# Learning to design a minibinder for ribosomal protein uS8

The target is small ribosomal subunit protein uS8 from Candidatus Liptonbacteria.

Target sequence: MYYDTIIRIKNASAVGKEKVKIPFTKMDEAILNILSKFRYVKSITKKGRGIKRILDVELSYRENGQPRVSEIKFISKPQKRVYKSYSDLYSVRSGYGLGIISTPKGIMTVEDARKEKVGGEYLFQVW

Starting binder sequence: PSRPERGLAALEKIKDDDDVYDVMIEYMSDEEYVEFMAKVGPYSPPRIVYIAFRKWLEEKAKQQ

Every structure and every change in binding described here is a computational prediction, unconfirmed by measurement.

## Helix 2 and the loop after it

The first round changes binder Tyr21 to Val, Ile25 to Gln and Pro42 to Phe. Tyr21 rests against the target's Lys21, Pro23 and Ile54, Ile25 meets its Lys47 and Lys52, and Pro42 grazes its Pro23. Does this variant bind more strongly or more weakly than the starting design?

Far more weakly, by prediction. No reliable bound arrangement emerges, and the blame cannot be assigned to any one substitution.

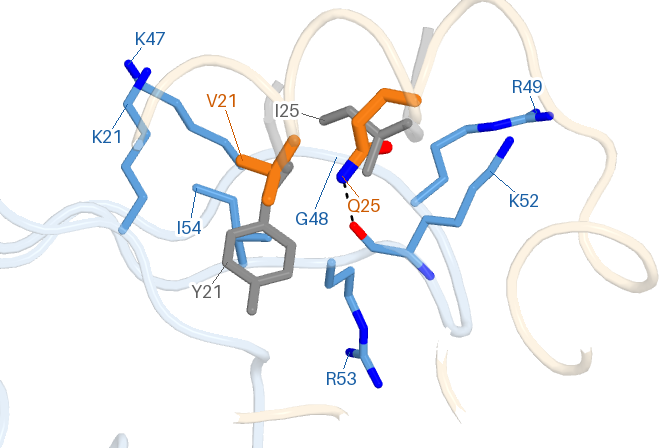
Binder Ile25 to Gln and Tyr21 to Val near target Lys21, Lys47, Lys52 and Ile54, with old side chains gray, new ones orange and target residues blue. Each close-up shows one of several predicted models, with close polar atoms joined by dashes; the text counts only contacts that most of the models share.

Binder Asp22 forms salt bridges with target Lys21 and Lys47. Would Asp22 to Trp, together with its neighbour Tyr21 to Phe, be favourable for binding?

No, the pair is predicted to be unfavourable, and the binder's placement becomes uncertain. Removing an acid from between two lysines is a plausible cause.

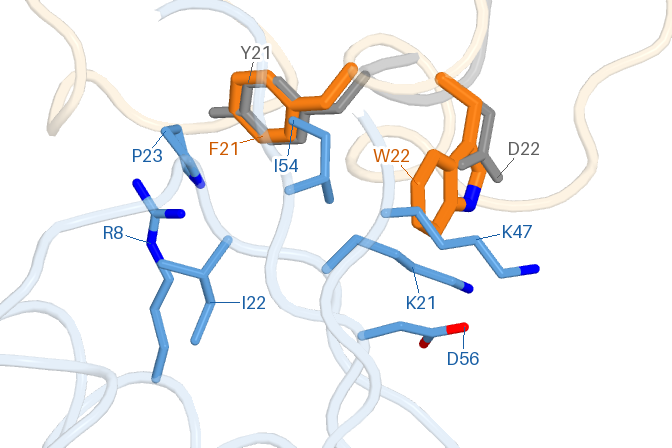
Binder Asp22 to Trp and Tyr21 to Phe near target Lys21, Pro23, Lys47 and Ile54.

Binder Met28, in the following loop, hydrogen-bonds to target Lys52 through its backbone. Should Met28 to Lys go into affinity maturation?

No, it is expected to undermine binding, and no dependable complex is found. A backbone bond does not explain this, though added positive charge may suit this lysine-rich surface poorly.

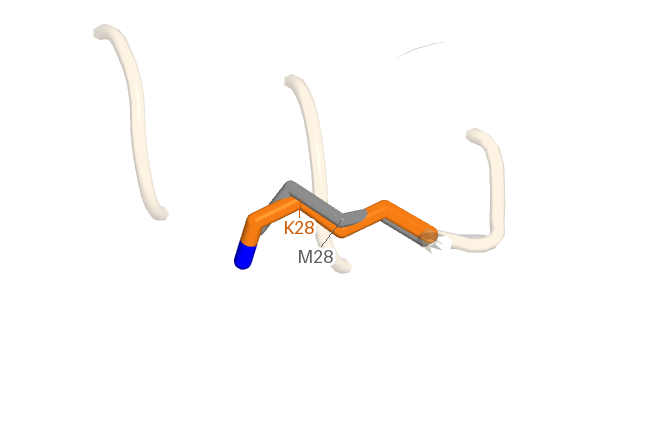
Binder Met28 to Lys, with no target residue near enough to draw.

## Helix 3

Binder Asp30 lies against target Ile51 and pairs with the charge of target Lys52. Does Asp30 to Leu make a stronger or weaker binder than the running best?

Weaker, as modelled, with no clear docking position. Leucine may be a poor match for a site so near a positive charge.

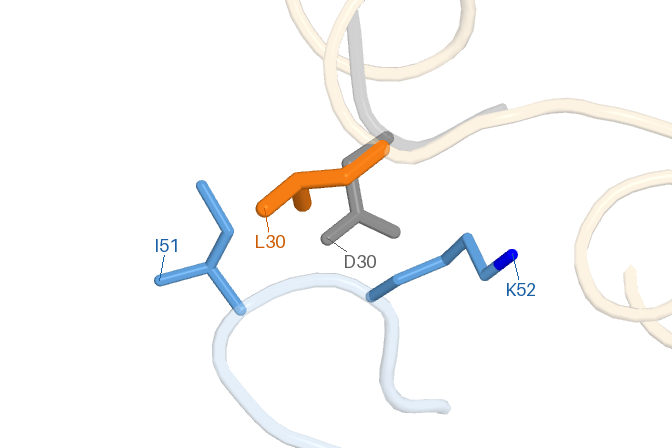
Binder Asp30 to Leu beside target Ile51 and Lys52.

Target Lys52 also contacts the binder's Tyr33 and the backbone of its Met28. Could you say whether Met28 to Tyr with Tyr33 to Phe is a favourable change?

It is computed to be strongly unfavourable. With no trustworthy complex to inspect, the cause stays open, and the starting design remains the running best.

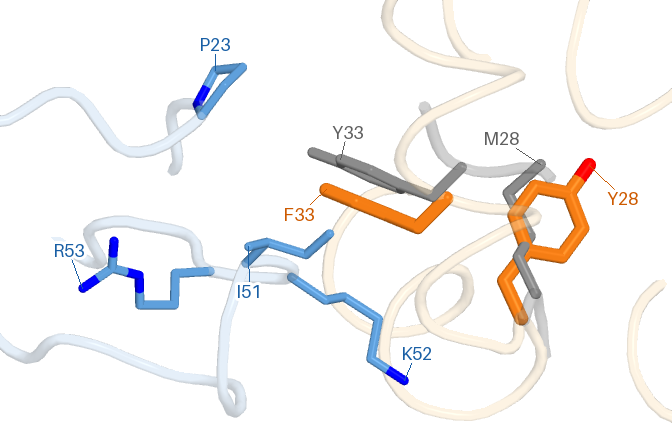
Binder Tyr33 to Phe and Met28 to Tyr near target Pro23, Ile51, Lys52 and Arg53.

## The loop before helix 4

Binder Pro42 only brushes target Pro23. Should Pro42 to Leu be carried forward?

Yes, it is predicted to boost binding and joins the running best. Leu42 now sits against target Pro23, probably because its longer hydrophobic side chain reaches a nonpolar ring that the compact proline could scarcely touch.

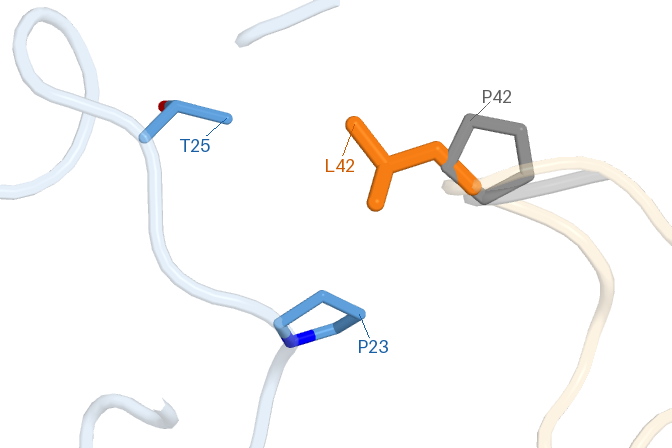
Binder Pro42 to Leu beside target Pro23 and Thr25.

Next to Leu42, binder Tyr43 touches the target's Met1 and Asp4 and hydrogen-bonds to its Asp28, while binder Pro46 in helix 4 meets target Arg8. Is a variant with Leu42 to Ala, Tyr43 to Leu and Pro46 to Asp stronger or weaker?

Much weaker in the prediction, which cannot place the binder with confidence. Disturbing these neighbouring contacts together probably loosens the loop's hold, though their separate contributions are unknown.

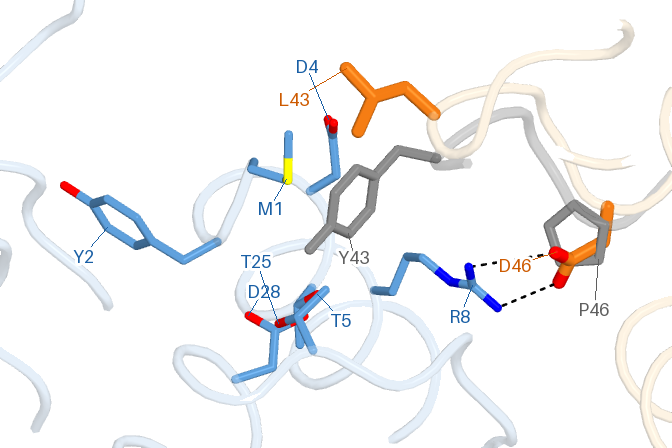
Binder Tyr43 to Leu and Pro46 to Asp near target Met1, Asp4, Arg8 and Asp28.

## Across the helices and adjoining loops

Binder Asp22 bridges target Lys21 and Lys47, and the backbone of binder Ser44 hydrogen-bonds to target Arg8. Is Asp22 to Glu with Ser44 to Ala favourable?

Yes, computed binding improves, and both enter the running best. Glu22 keeps the Lys47 salt bridge and reaches target Ile54, although it approaches the like charge of target Asp56. Ala44 retains the backbone bond, and binder Tyr21 gains contacts with target Arg8 and Ile22. Either substitution could be responsible.

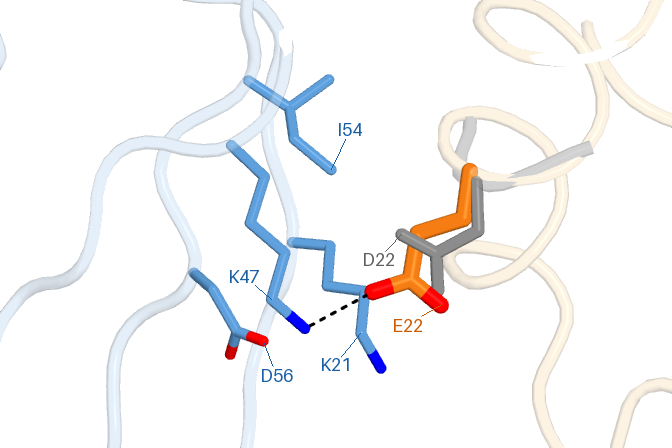
Binder Asp22 to Glu among target Lys21, Lys47, Ile54 and Asp56.

In helix 3, binder Tyr33 leans on target Lys52. Does Tyr33 to Trp belong in affinity maturation?

Yes, it is expected to strengthen binding and is kept. Trp33 still meets Lys52, while binder Ile25 gains contact with target Gly48 and binder Met37 with target Pro23. The broader ring may cover the lysine's hydrocarbon stem better, outweighing the loss of Asp30's salt bridge and Tyr21's recently gained contacts.

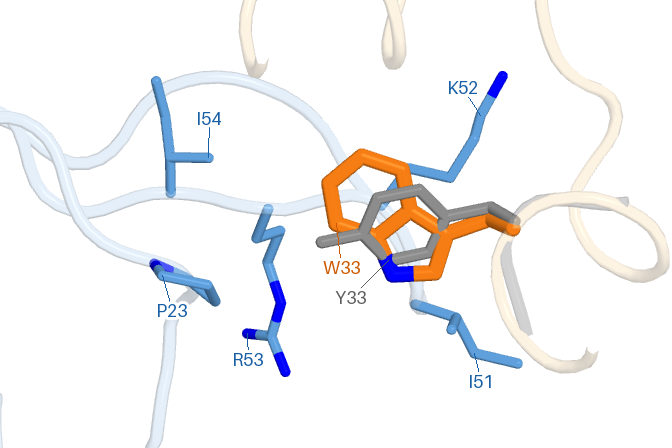
Binder Tyr33 to Trp near target Pro23, Ile51, Lys52 and Ile54.

Binder Tyr21 covers target Lys21, Pro23 and Ile54, and binder Tyr43 engages target Met1, Asp4, Arg8 and Asp28. Would Tyr21 to Trp with Tyr43 to Arg bind more strongly or more weakly than the running best?

Far more weakly, as modelled. Trp21 keeps its packing and adds a hydrogen bond to the target's Lys21 backbone, but Arg43 retains only Met1, and binder Met37 leaves target Pro23. The lost tyrosine contacts at position 43 are the likelier cause, though the pair is not separated.

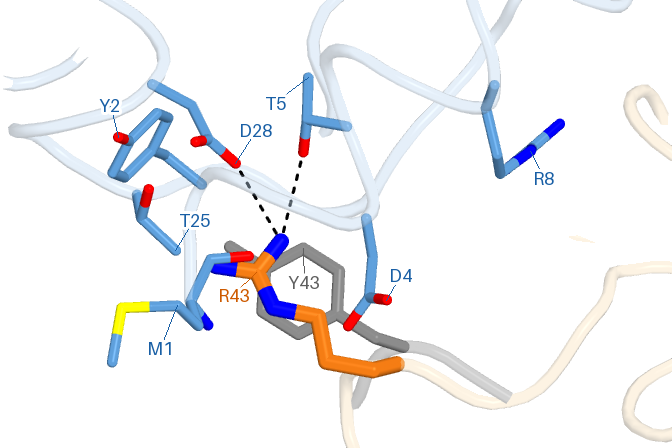
Binder Tyr43 to Arg near target Met1, Asp4, Arg8 and Asp28.

Binder Asp16, in a loop, grazes target Lys17. Binder Glu22 pairs with target Lys21 and Lys47, and binder Ile25 fits against target Gly48, Lys52 and Ile54. Are Asp16 to Tyr, Glu22 to Tyr and Ile25 to Trp favourable together?

No, predicted binding falls sharply. Yet Tyr16 settles against Lys17, Tyr22 hydrogen-bonds to target Asp56, and Trp25 adds a bond to the Lys52 backbone. These gains may not repay the lost salt bridges at position 22 or the cost of accommodating bulky rings.

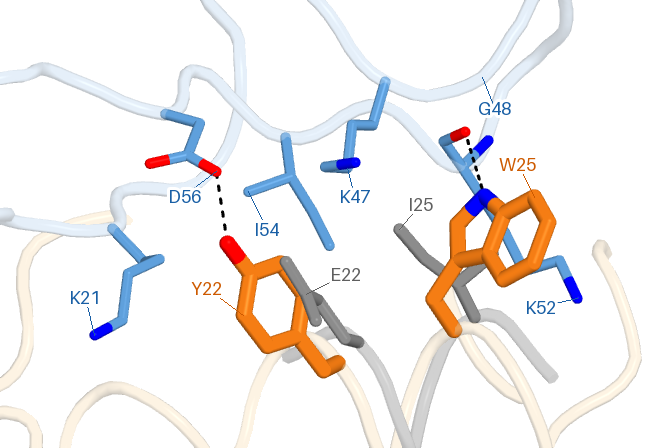
Binder Ile25 to Trp and Glu22 to Tyr near target Lys21, Lys47, Lys52 and Asp56.

Binder Leu42 still rests on target Pro23. Should the reversal, Leu42 to Pro, go forward now that other positions have changed?

No, it lowers the expected affinity. Proline makes no lasting target contact, and binder Tyr43 loses its hydrogen bonds to target Arg8 and Asp28. This suggests that leucine both supplies packing and helps position its neighbour.

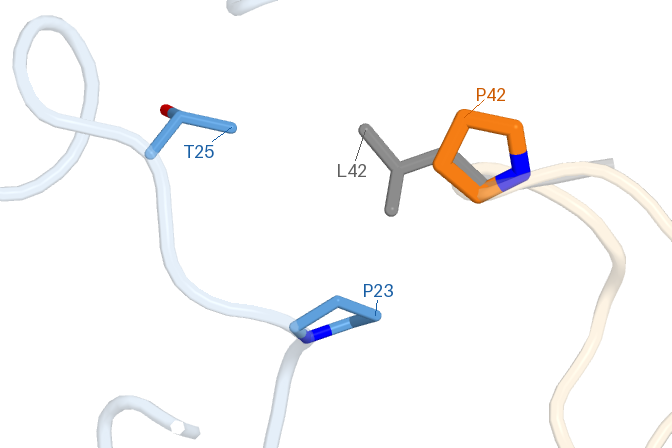
Binder Leu42 to Pro beside target Pro23 and Thr25.

This round changes binder Tyr21 to Phe, Glu22 to Asp and Val34 to Ala. Tyr21 lies on the target's Lys21, Pro23 and Ile54, Glu22 pairs with its Lys21 and Lys47, and Val34 in helix 3 touches its Ile51. Is the result stronger or weaker?

Stronger, by prediction, and all three join the running best. Phe21 preserves the packing and Asp22 both salt bridges, while Ala34 hardly reaches Ile51. Binder Asp16 gains a salt bridge to target Lys17, and binder Asp18 meets target Val20, although binder Met37 loses target Pro23. Helix 2 may be better seated, but no single substitution can be credited.

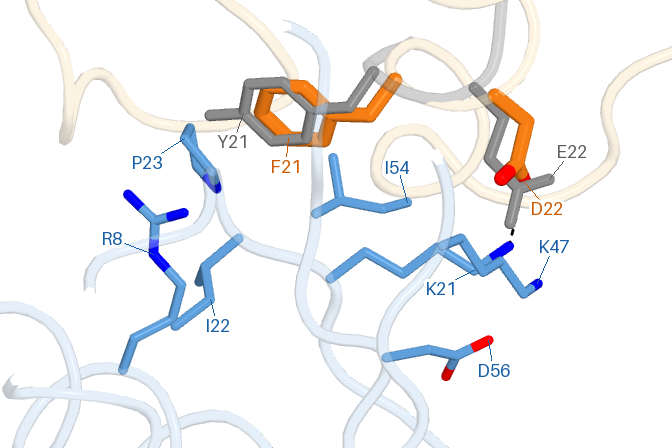
Binder Glu22 to Asp and Tyr21 to Phe near target Lys21, Pro23, Lys47 and Ile54.

## The edges of the interface

Binder Ala44 holds target Arg8 through a backbone hydrogen bond. Would you call Ala44 to Gly favourable?

It is predicted to be very unfavourable. The bond survives and binder Met37 regains target Pro23, so the contacts do not explain the drop. Glycine may make the loop too flexible.

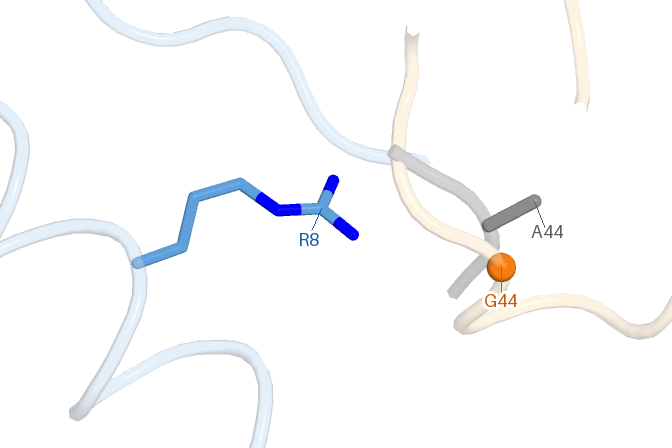
Binder Ala44 to Gly beside target Arg8.

Binder Asp19 in helix 2 forms salt bridges with target Lys19 and Lys21. Should Asp19 to Pro go into affinity maturation?

No, it severely undermines modelled binding. Pro19 only skims Lys21, and binder Asp18 loses contacts with target Lys17 and Val20. Proline removes the charge and, lacking a backbone amide hydrogen, may also disturb the helix.

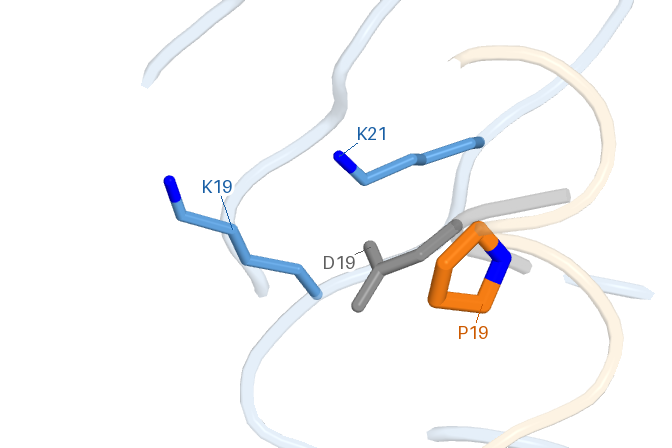
Binder Asp19 to Pro near target Lys19 and Lys21.

Binder Asp30 rests on target Ile51, which binder Ala34 just brushes. Does Asp30 to Glu with Ala34 to Gly give a stronger or weaker binder?

Neither: it is computed to be about on par with the running best, which stays unchanged. Glu30 adds contact with target Lys52, binder Ile25 loses its packing there, and Gly34 remains marginal. Small gains and losses may cancel.

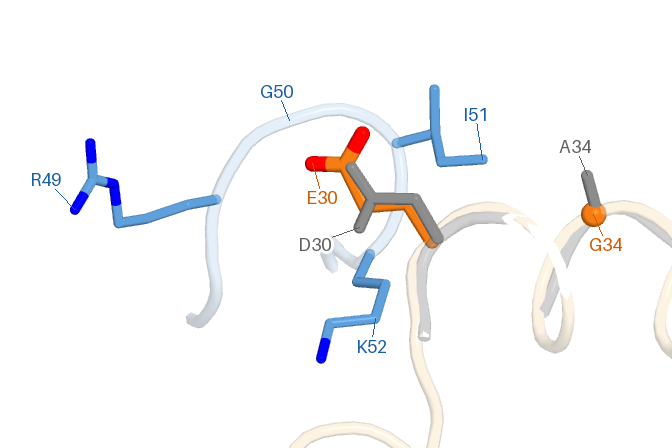
Binder Asp30 to Glu and Ala34 to Gly near target Ile51 and Lys52.

## The whole interface

The best design overall carries Tyr21 to Phe, Tyr33 to Trp, Val34 to Ala, Pro42 to Leu and Ser44 to Ala, with position 22 back at aspartate. It is predicted to bind far better than the start, through a confidently modelled interface.

Final binder sequence: PSRPERGLAALEKIKDDDDVFDVMIEYMSDEEWAEFMAKVGLYAPPRIVYIAFRKWLEEKAKQQ

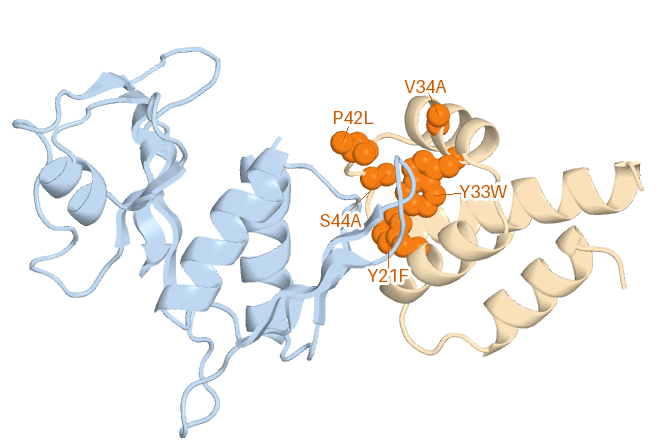
The final complex, with the target pale blue, the binder pale orange and side chains that differ from the start as orange spheres.

The predictions favour a binder that answers this target's lysines with acids. Binder Asp16, Asp18, Asp19 and Asp22 pair with target Lys17, Lys19, Lys21 and Lys47. Glutamate appears workable at binder positions 22 and 30, whereas leucine at 30 is disfavoured.

They also favour well-fitted hydrophobic groups: binder Phe21 on target Lys21, Pro23 and Ile54, binder Ile25 on target Lys52 and Ile54, binder Trp33 on target Ile51 and Lys52, and binder Leu42 on target Pro23. Trp33 and Leu42 have the clearest support, since each helps as a lone substitution. Binder Tyr43 offers a ring for target Met1 and Asp4 and a hydroxyl for target Asp28, while binder Ala44 and Pro46 hold target Arg8.

The predictions argue against proline at binder position 19, lysine at 28, proline at 42 and glycine at 44. Less directly, they discourage replacing Tyr43 or trading the acid at 22 for an aromatic ring. Even where only the backbone meets the target, as at 28 and 44, the choice of side chain matters to predicted binding.